Design notes: a nanobody against a Bacillaceae DUF4359 domain-containing protein

The surface that the binder covers is mostly helical and greasy, with leucines, an isoleucine and aromatic side chains lying between scattered charges. A strand edge and a short loop border it, adding lysines and a few small nonpolar residues. The target is the DUF4359 domain-containing protein from Bacillaceae, and the binder is a nanobody. Both are numbered sequentially along the chains shown. All structures and all outcomes here are computed; nothing has been measured in a laboratory.

Target sequence: MKKLMIIGALAIGLIISAQTNPSKGEFVTWAKDQLKSESKNKYVDFGIDLLGEKLISSVTTKQDYVFFSVYEVKALDKQIKVVGVFNHFIPISKK

Starting nanobody: EVQLQASGGGLVQPGGSLRLSCAASGITISSYLMSWYRQAPGKQREVVATIINNNVAVYQDSVEGRFTISRDMAKNTVYLQMNSLKPEDTAVYFCNAFRFGDGPEDYWGQGTQVTVSS

Predicted structure:
């Protein structure tokens, strides 16, 4: 009884994980918000709104693992990895 | 002290070309998102082009195909090659350096006037 309930909960969890794996478009929106949160200048904020999607998309690749995705951003001689899972983004980049 | 010195503006006829330069001191441009902005009279300052590295640059739709942003790391200088200039390109052009992460910074150069008139 308990083992069958645990297997069922894991299966439901995997289905939910697959259904909430964020898209690249959602990643771009999230990344724009991160860049704007660090900006101290209104002209830069507007610049991020205007060109941010092109900028982020041009340096970002997505690896889709069905239940989650890994977004790799290569810019300014740095490499940043972000995990997309459960409609959230979690930075896991090396420095 | 950080300085961004923009130059190369001037008066040119429609269809003409200009090359703007932004010489940076006090920072290394490879650590920054280097951009050109412009501000026409009575309008908000807007981004024109941004360079991330030597192979990746993005442009506002209105200038794509006509303007080229580039950089020279040895001279610590960013360029904007402006071809097929139109009266609508008339503005003061500004160089910007932006960095995010630990201690986000942005720096602005003094503008250089570009006037496109027949």
């Amino acid at each position: 009884m308990k083992k069958l309930m645990i297997i069922g909960a894991l299966a439901i969890g995997l289905i939910i994980s697959a259904q909430t794996n964020p898209s690249k478009g959602e990643f771009v929106t999230w990344a724009k918000d991160q860049l704007k949160s660090e900006s101290k200048n209104k002209y830069v904020d507007f610049g991020i709104d205007l060109l941010g999607e092109k900028l982020i998309s041009s340096v970002t690749t997505k690896q889709d693992y069905v239940f989650f995705s890994v977004y790799e951003v290569k810019a300014l001689d740095k490499q940043i990895k972000v995990v997309g899972v459960f409609n959230h983004f979690i930075p896991i980049s090396k420095k | 002290e950080v300085q961004l010195q923009a130059s190369g503006g001037g008066l040119v006829q429609p269809g003409g070309s200009l090359r703007l330069s932004c010489a940076a001191s006090g920072i290394t441009i490879s650590s920054y998102l280097m951009s050109w902005y412009r501000q026409a009279p009575g309008k908000q300052r807007e981004v024109v082009a941004t360079i991330i590295n030597n192979n990746v640059a993005v442009y506002q739709d209105s200038v794509e195909g006509r303007f080229t942003i580039s950089r020279d790391m040895a001279k610590n200088t960013v360029y904007l090659q402006m071809n097929s200039l139109k009266p609508e390109d008339t503005a003061v052009y500004f160089c910007n350096a932006f960095r995010f992460g630990d201690g986000p910074e942005d720096y602005w150069g003094q503008g250089t006037q570009v006037t496109v008139s027949s």

In the starting model, the binder's framework residues Tyr37, Val47 and Trp108 lie over target residues including Tyr43, Leu50 and Leu51, while binder Asp61 and Glu64 form salt bridges with target Lys54. CDR2 covers the helix around target Leu55. CDR3 reaches target Leu35, Glu38 and Val44. This design is the first current lead.

1. Round 1 tests Ile52Arg/Asn96Gln/Phe100Leu. In the current lead, CDR2 Ile52 sits against target Leu55, Val59 and Ala75; in CDR3, Asn96 only grazes target Val44 and Phe100 covers target Leu35. Built from that lead, the variant is predicted to be by far the weaker binder toward the target, so the lead stays. The model finds no reliable placement for it, leaving no new contacts to read. A likely factor is the charge that Arg52 would bring to a nonpolar patch, though the mutations are not separated.

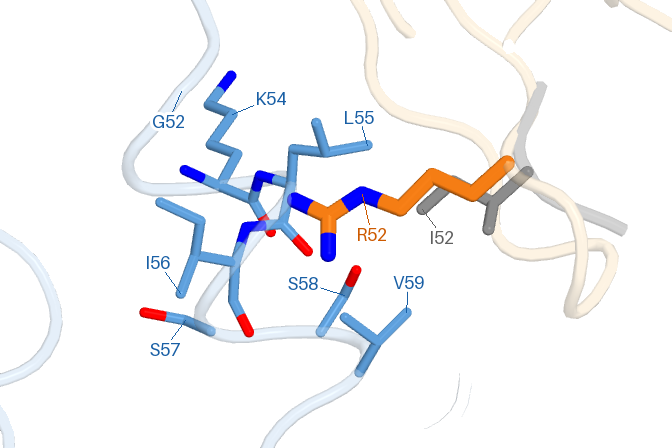
Ile52Arg laid onto the earlier design's pose, with the old side chain gray, the new one orange and target residues including Leu55 and Val59 blue. Throughout, dashed lines are the polar contacts of just the one model drawn; the text goes by what most predictions agree on, which may be fewer bonds.

2. Round 2 tests Ile52Thr/Phe98Tyr. Ile52 again starts on target Leu55, Val59 and Ala75, and CDR3 Phe98 starts on target Val44. Relative to the current lead, the pair is predicted to leave the association with the target about the same, and it is not carried forward. Thr52 keeps only light contact with Leu55 and Val59, while Tyr98 stays on Val44. Binder Leu33 now reaches target Leu55, and binder Asn53 gains target Leu76 and a hydrogen bond to Asp77; binder Pro104 loses target Glu38. These gains may offset the smaller nonpolar surface of Thr52.

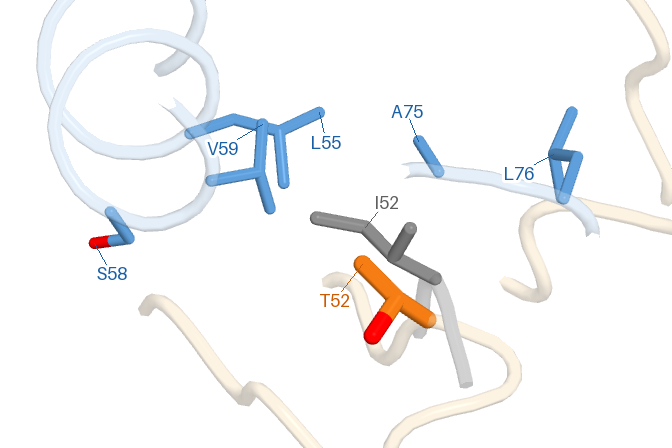
Ile52Thr beside target Leu55, Ser58, Val59, Ala75 and Leu76.

3. Round 3 tests Ile52Thr/Phe98Leu, starting from the same contacts as round 2. Under this pair, the interface is expected to become neither clearly stronger nor clearly weaker, and the lead is unchanged. Leu98 still covers target Val44, and the surrounding contacts shift just as they did with Tyr98. Target Val44 is nonpolar, so a leucine can plausibly serve there as well as an aromatic ring.

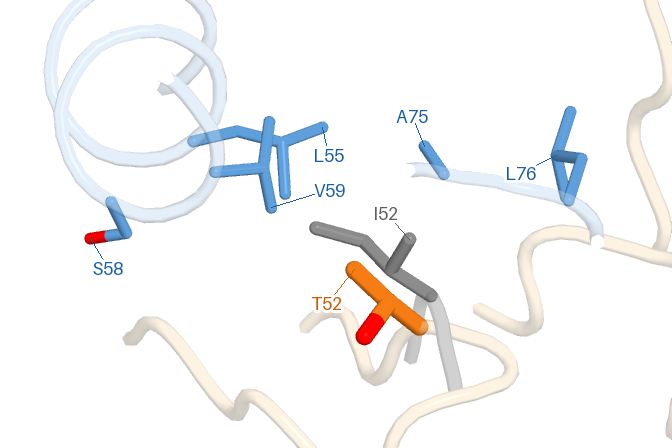
Ile52Thr, from the variant that also carries Phe98Leu, beside target Leu55, Val59 and Ala75.

4. Round 4 tests Ile52Tyr alone, replacing the side chain that rests on target Leu55, Val59 and Ala75. Compared with the current lead, its predicted binding is judged far worse, and the lead stands. No trustworthy pose emerges. Tyrosine is much larger than isoleucine, so crowding is a reasonable inference, but without a pose it cannot be checked.

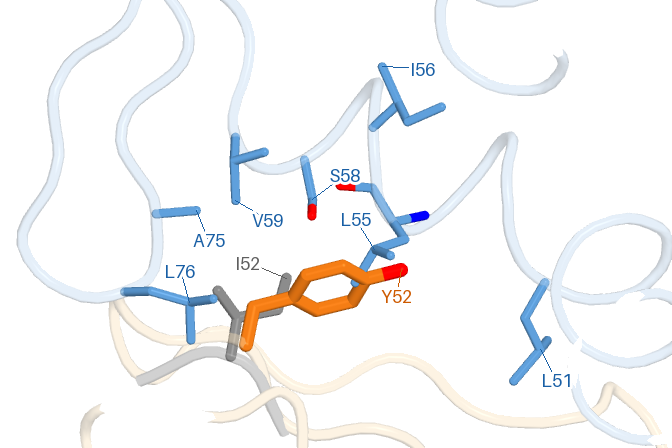
Ile52Tyr laid onto the earlier design's pose, near target Leu51, Leu55, Val59 and Leu76.

5. Round 5 tests Leu33Pro/Tyr59Ala. CDR1 Leu33 lies on target Leu76, and Tyr59, at the end of CDR2, uses its backbone to hydrogen-bond target Lys54. Owing to this pair, the complex is predicted to weaken, and neither mutation is kept. The model no longer places the interface with confidence. Proline restricts the backbone and alanine removes a large side chain; either could contribute, and the round cannot say which does.

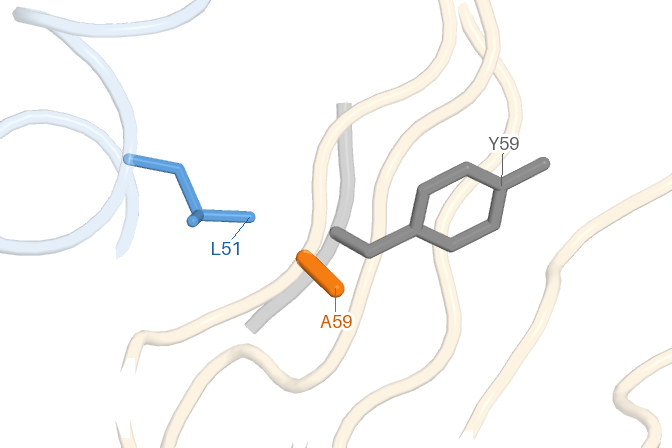
Tyr59Ala near target Leu51.

6. Round 6 tests Ser31Phe/Phe98Trp/Phe100Glu. CDR1 Ser31 has only a glancing contact with target Leu76, while CDR3 Phe98 and Phe100 cover target Val44 and Leu35. As far as binding the target goes, the trio is predicted to be strongly detrimental, and the lead remains. No dependable contacts replace the old ones. Glu100 would put a negative charge where a nonpolar ring met a leucine, a probable but unisolated cause.

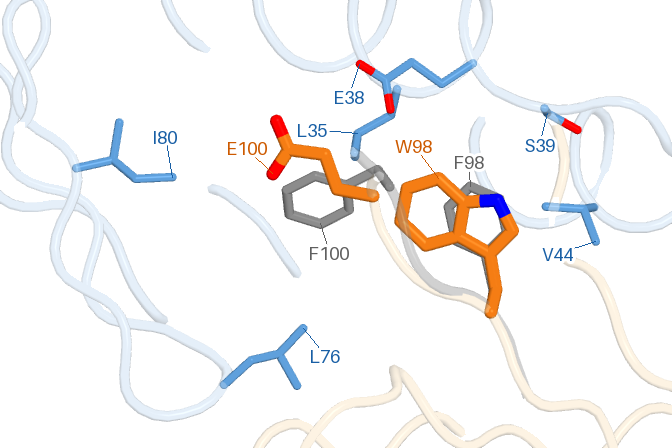
Phe98Trp and Phe100Glu laid onto the earlier design's pose, near target Leu35, Glu38, Val44 and Ile80.

7. Round 7 tests Leu33Ile alone, at the CDR1 position resting on target Leu76. Built from the current lead, this variant is predicted to be the stronger binder toward the target, and it becomes the new lead. Ile33 touches both Leu55 and Leu76 of the target. Binder Phe100 also reaches target Leu76 and Ile80, while binder Ile52 gives up Val59. The two side chains are equally nonpolar and similar in size, so the gain probably reflects a small difference in fit.

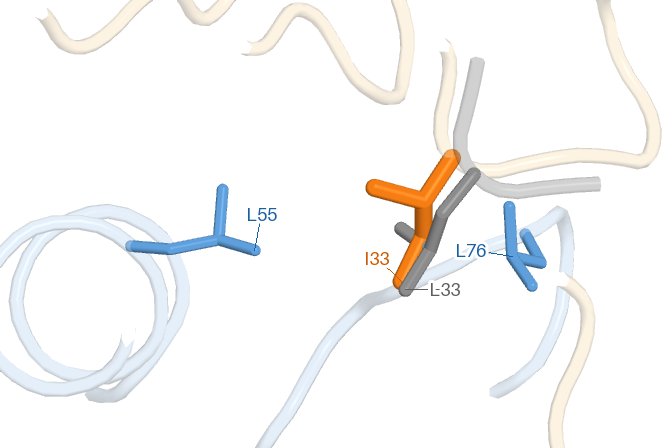
Leu33Ile beside target Leu55 and Leu76.

8. Round 8 tests Ser30Gly/Tyr32Thr in CDR1. Ser30 brushes target Leu76 and Asp77, and Tyr32 brushes Leu76. Relative to the current lead, the pair is predicted to weaken the association with the target greatly, so Ile33 is carried on without it. Gly30 and Thr32 still skim Leu76, and the main listed loss is binder Phe100's contact with target Ile80. These modest changes do not explain so large a drop.

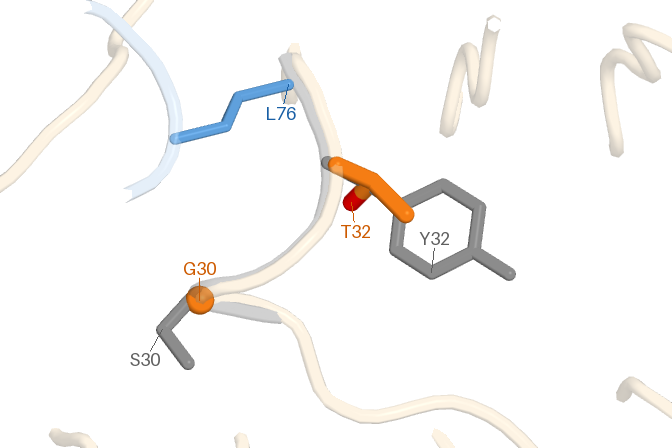
Ser30Gly and Tyr32Thr near target Leu76.

9. Round 9 tests Tyr59Val/Gly101Tyr. The backbone of Tyr59 hydrogen-bonds target Lys54, and that of CDR3 Gly101 hydrogen-bonds target Glu38. Under this pair, the interface is predicted to become weaker, and the lead is retained. Val59 keeps its backbone bond. Tyr101 loses the one to Glu38 and lies on target Leu76 and Lys78 instead, while binder Ile33 loses Leu55 and Phe100 loses Leu76. The bulk of Tyr101 may disturb its neighbors, though Val59 could also contribute.

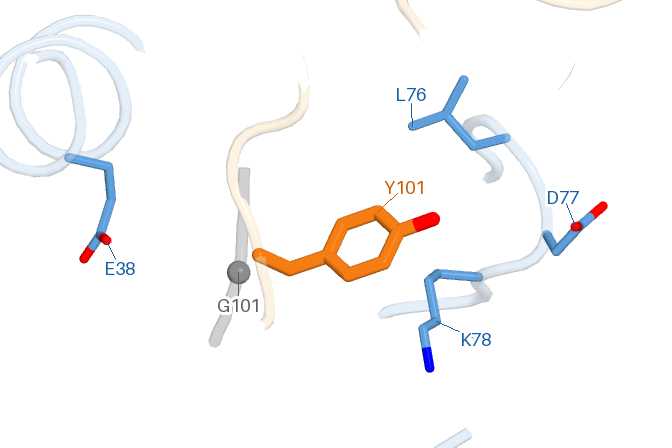
Gly101Tyr near target Glu38, Leu76, Asp77 and Lys78.

10. Round 10 tests Ile33Leu/Thr50Phe/Asp106Asn. Ile33 touches target Leu55 and Leu76, CDR2 Thr50 touches Leu55, and CDR3 Asp106 rests on target Asn41. Compared with the current lead, the variant's predicted binding is judged better, and all three mutations carry forward, returning position 33 to leucine. Phe50 spreads over target Gly47, Leu51 and Leu55. The Asn106 side chain hydrogen-bonds the backbone of target Ser39. Leu33 keeps only Leu55. The larger nonpolar surface of Phe50 probably helps, but the credit cannot be divided.

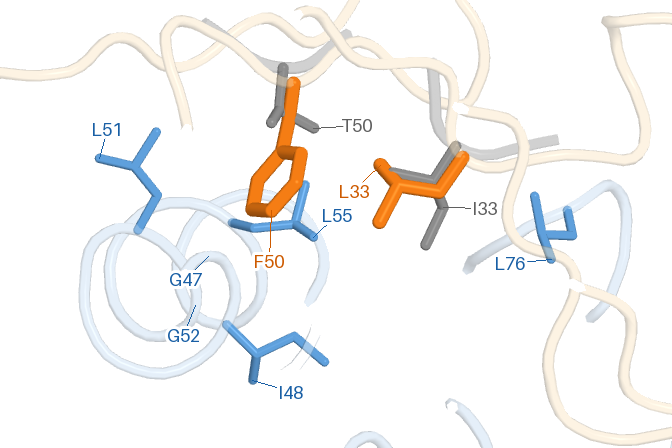
Thr50Phe and Ile33Leu near target Gly47, Leu51, Leu55 and Leu76.

11. Round 11 tests Asn53Leu/Arg99Ile/Pro104Tyr. The CDR2 Asn53 side chain hydrogen-bonds the backbone of target Lys74 and Leu76 and also rests on Ala75; in CDR3, Arg99 barely meets Leu76, and Pro104 sits on Glu38. Owing to this trio, the complex is predicted to weaken greatly, and the lead does not change. The interface can no longer be placed reliably. Leucine cannot make the side-chain hydrogen bonds of Asn53, which is one likely cost among three mixed changes.

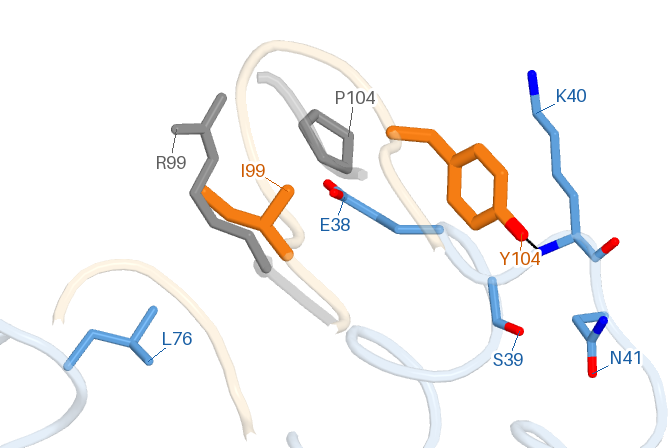
Pro104Tyr and Arg99Ile near target Glu38, Ser39, Asn41 and Leu76.

12. Round 12 tests Phe100Leu alone. In the current lead, this CDR3 ring covers target Leu35, Ala75 and Leu76. As far as binding the target goes, the mutation is predicted to be detrimental, and Phe100 stays. Leu100 rests on target Glu38 instead, binder Ile52 loses Leu55, and the backbone bond from binder Gly101 to Glu38 disappears. The smaller side chain probably cannot cover the same nonpolar patch.

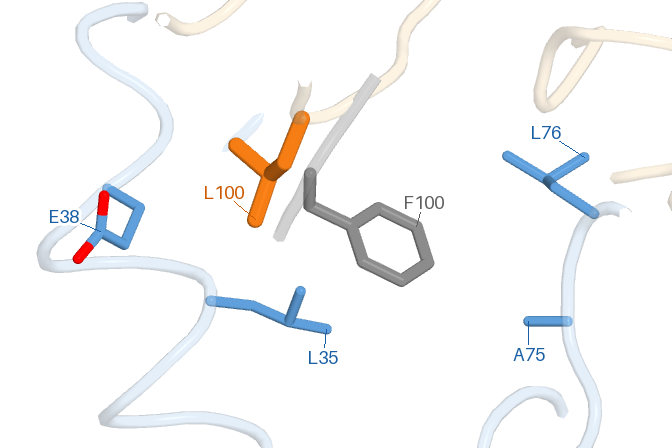
Phe100Leu near target Leu35, Glu38, Ala75 and Leu76.

13. Round 13 tests Gly101Leu/Gly103Asn in CDR3. Gly101 offers target Glu38 a backbone hydrogen bond, while Gly103 has no lasting contact with the target. Built from the current lead, this variant is predicted to be the stronger binder toward the target, and both mutations join the lead. Leu101 keeps the backbone bond and adds contacts with target Lys78 and Ile80; Asn103 still makes no lasting contact. Added nonpolar surface at position 101 is the likelier source of the gain, though Asn103 is not tested apart.

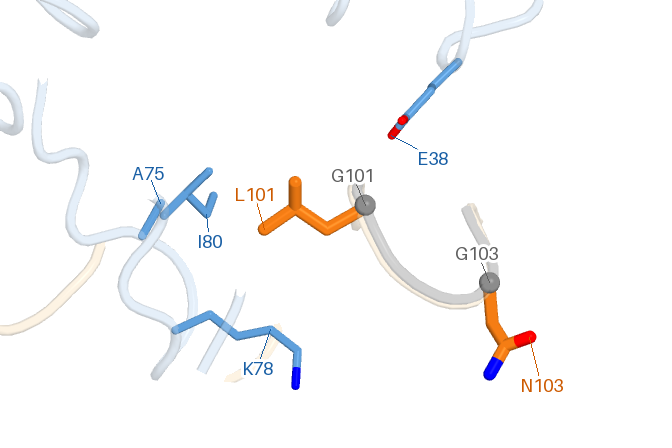
Gly101Leu and Gly103Asn near target Glu38, Ala75, Lys78 and Ile80.

14. Round 14 tests Tyr59Phe alone, at the residue whose backbone hydrogen-bonds target Lys54. Relative to the current lead, it is predicted to leave the association with the target about the same, and it is not adopted. Phe59 keeps the backbone bond. Only the side-chain hydroxyl is gone, which suggests that this group matters little here.

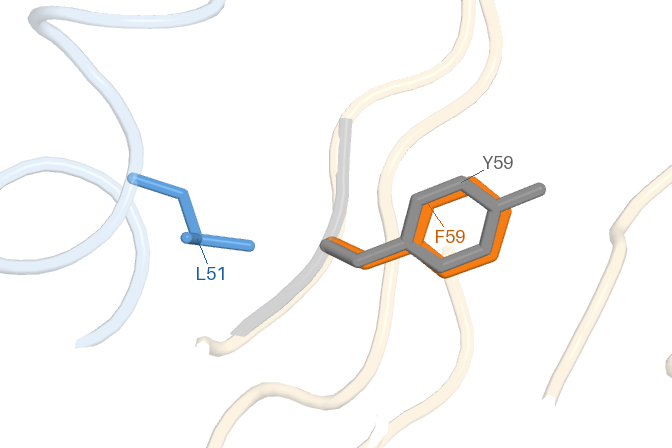
Tyr59Phe near target Leu51.

15. Round 15 tests Ile52Leu alone. Ile52 now lies on target Leu55 and Leu76. Under this mutation, the interface is predicted to become weaker, and isoleucine is kept. Leu52 touches the same two residues, while binder Asn53 trades its hydrogen bond to the backbone of target Lys74 for one to Asp77. Size and polarity barely change, so the contacts give no firm reason for the loss.

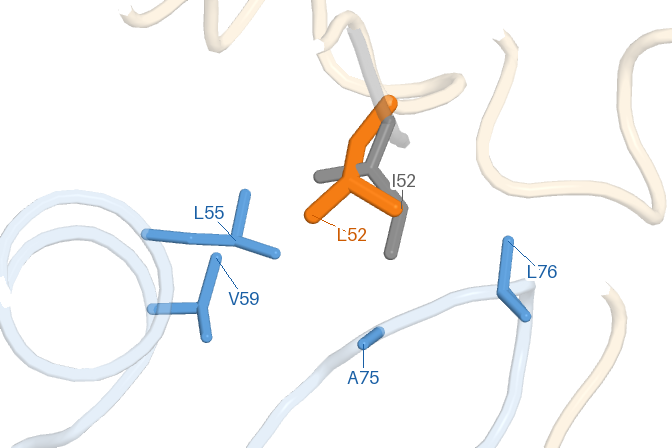
Ile52Leu near target Leu55, Val59, Ala75 and Leu76.

16. Round 16 tests Asn96Gly/Phe100Met. Asn96 lightly touches target Val44, and Phe100 covers Leu35, Ala75 and Leu76. Compared with the current lead, the variant's predicted binding is judged worse, and neither mutation is retained. Gly96 has no steady contact. Met100 keeps Leu35 and finds Ile48 but leaves Ala75 and Leu76, while binder Phe98 loses Glu38 and Ser39. Methionine is nonpolar but lacks the aromatic ring, a plausible part of the loss.

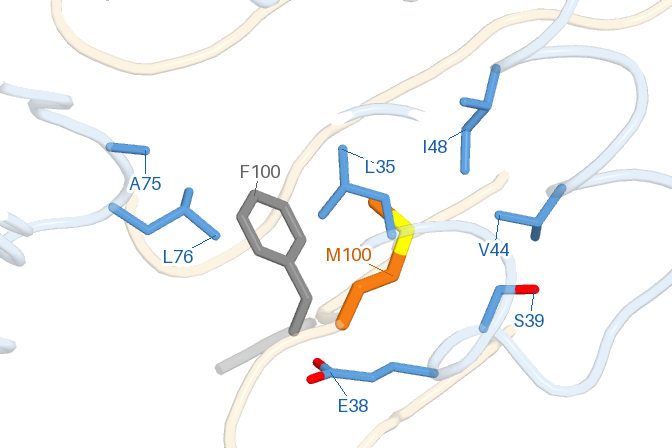
Phe100Met near target Leu35, Val44, Ile48, Ala75 and Leu76.

17. Round 17 tests Phe50Thr/Leu101Gly. Phe50 covers target Gly47, Leu51 and Leu55; Leu101 joins a backbone bond to Glu38 with contacts on Lys78 and Ile80. Owing to this pair, the complex is predicted to weaken greatly, and the lead survives intact. Thr50 retains only Leu55, and Gly101 retains only the backbone bond. Binder Asp102 also loses its salt bridge with target Lys94. Removing two nonpolar side chains probably costs much of the contact surface, but their shares remain unknown.

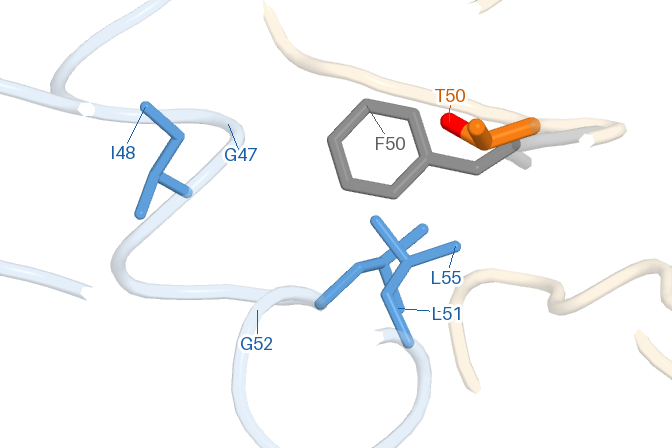
Phe50Thr near target Gly47, Leu51 and Leu55.

The best design overall is the lead from round 13. It differs from the start by Thr50Phe/Gly101Leu/Gly103Asn/Asp106Asn and is predicted to bind far more strongly.

Final nanobody: EVQLQASGGGLVQPGGSLRLSCAASGITISSYLMSWYRQAPGKQREVVAFIINNNVAVYQDSVEGRFTISRDMAKNTVYLQMNSLKPEDTAVYFCNAFRFLDNPENYWGQGTQVTVSS

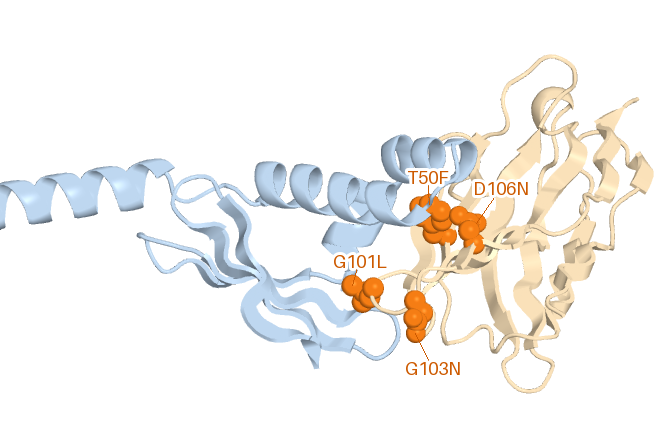
The whole final complex, with the target pale blue, the binder pale orange and the side chains that differ from the start shown as orange spheres.

What this target wants from a binder, as far as the predictions go, is nonpolar cover with a few well-placed polar bonds. At binder position 50, they favor a large aromatic side chain over target Gly47, Leu51 and Leu55, and at 101 a leucine over Lys78 and Ile80; both were tested only alongside other changes. Position 100 favors phenylalanine: leucine alone is worse, and methionine and glutamate fail in combinations. Position 52 favors isoleucine. Threonine is tolerated in pairs, leucine is worse, and tyrosine is far worse.

Position 98 accepts phenylalanine, tyrosine or leucine against target Val44, at least beside Thr52. Position 33 suits leucine or isoleucine, with the better choice perhaps depending on its neighbors. At 59, the tyrosine hydroxyl appears dispensable. Asn53 and Asn106 offer side-chain hydrogen bonds to the target's backbone and seem worth keeping, though neither is tested alone. Binder Asp61, Glu64 and Asp102 pair with target lysines, a sensible match of charge. The predictions advise against bulk at 52, shrinking the side chain at 100, and changing Ser30 and Tyr32 together, even though those two barely meet the target.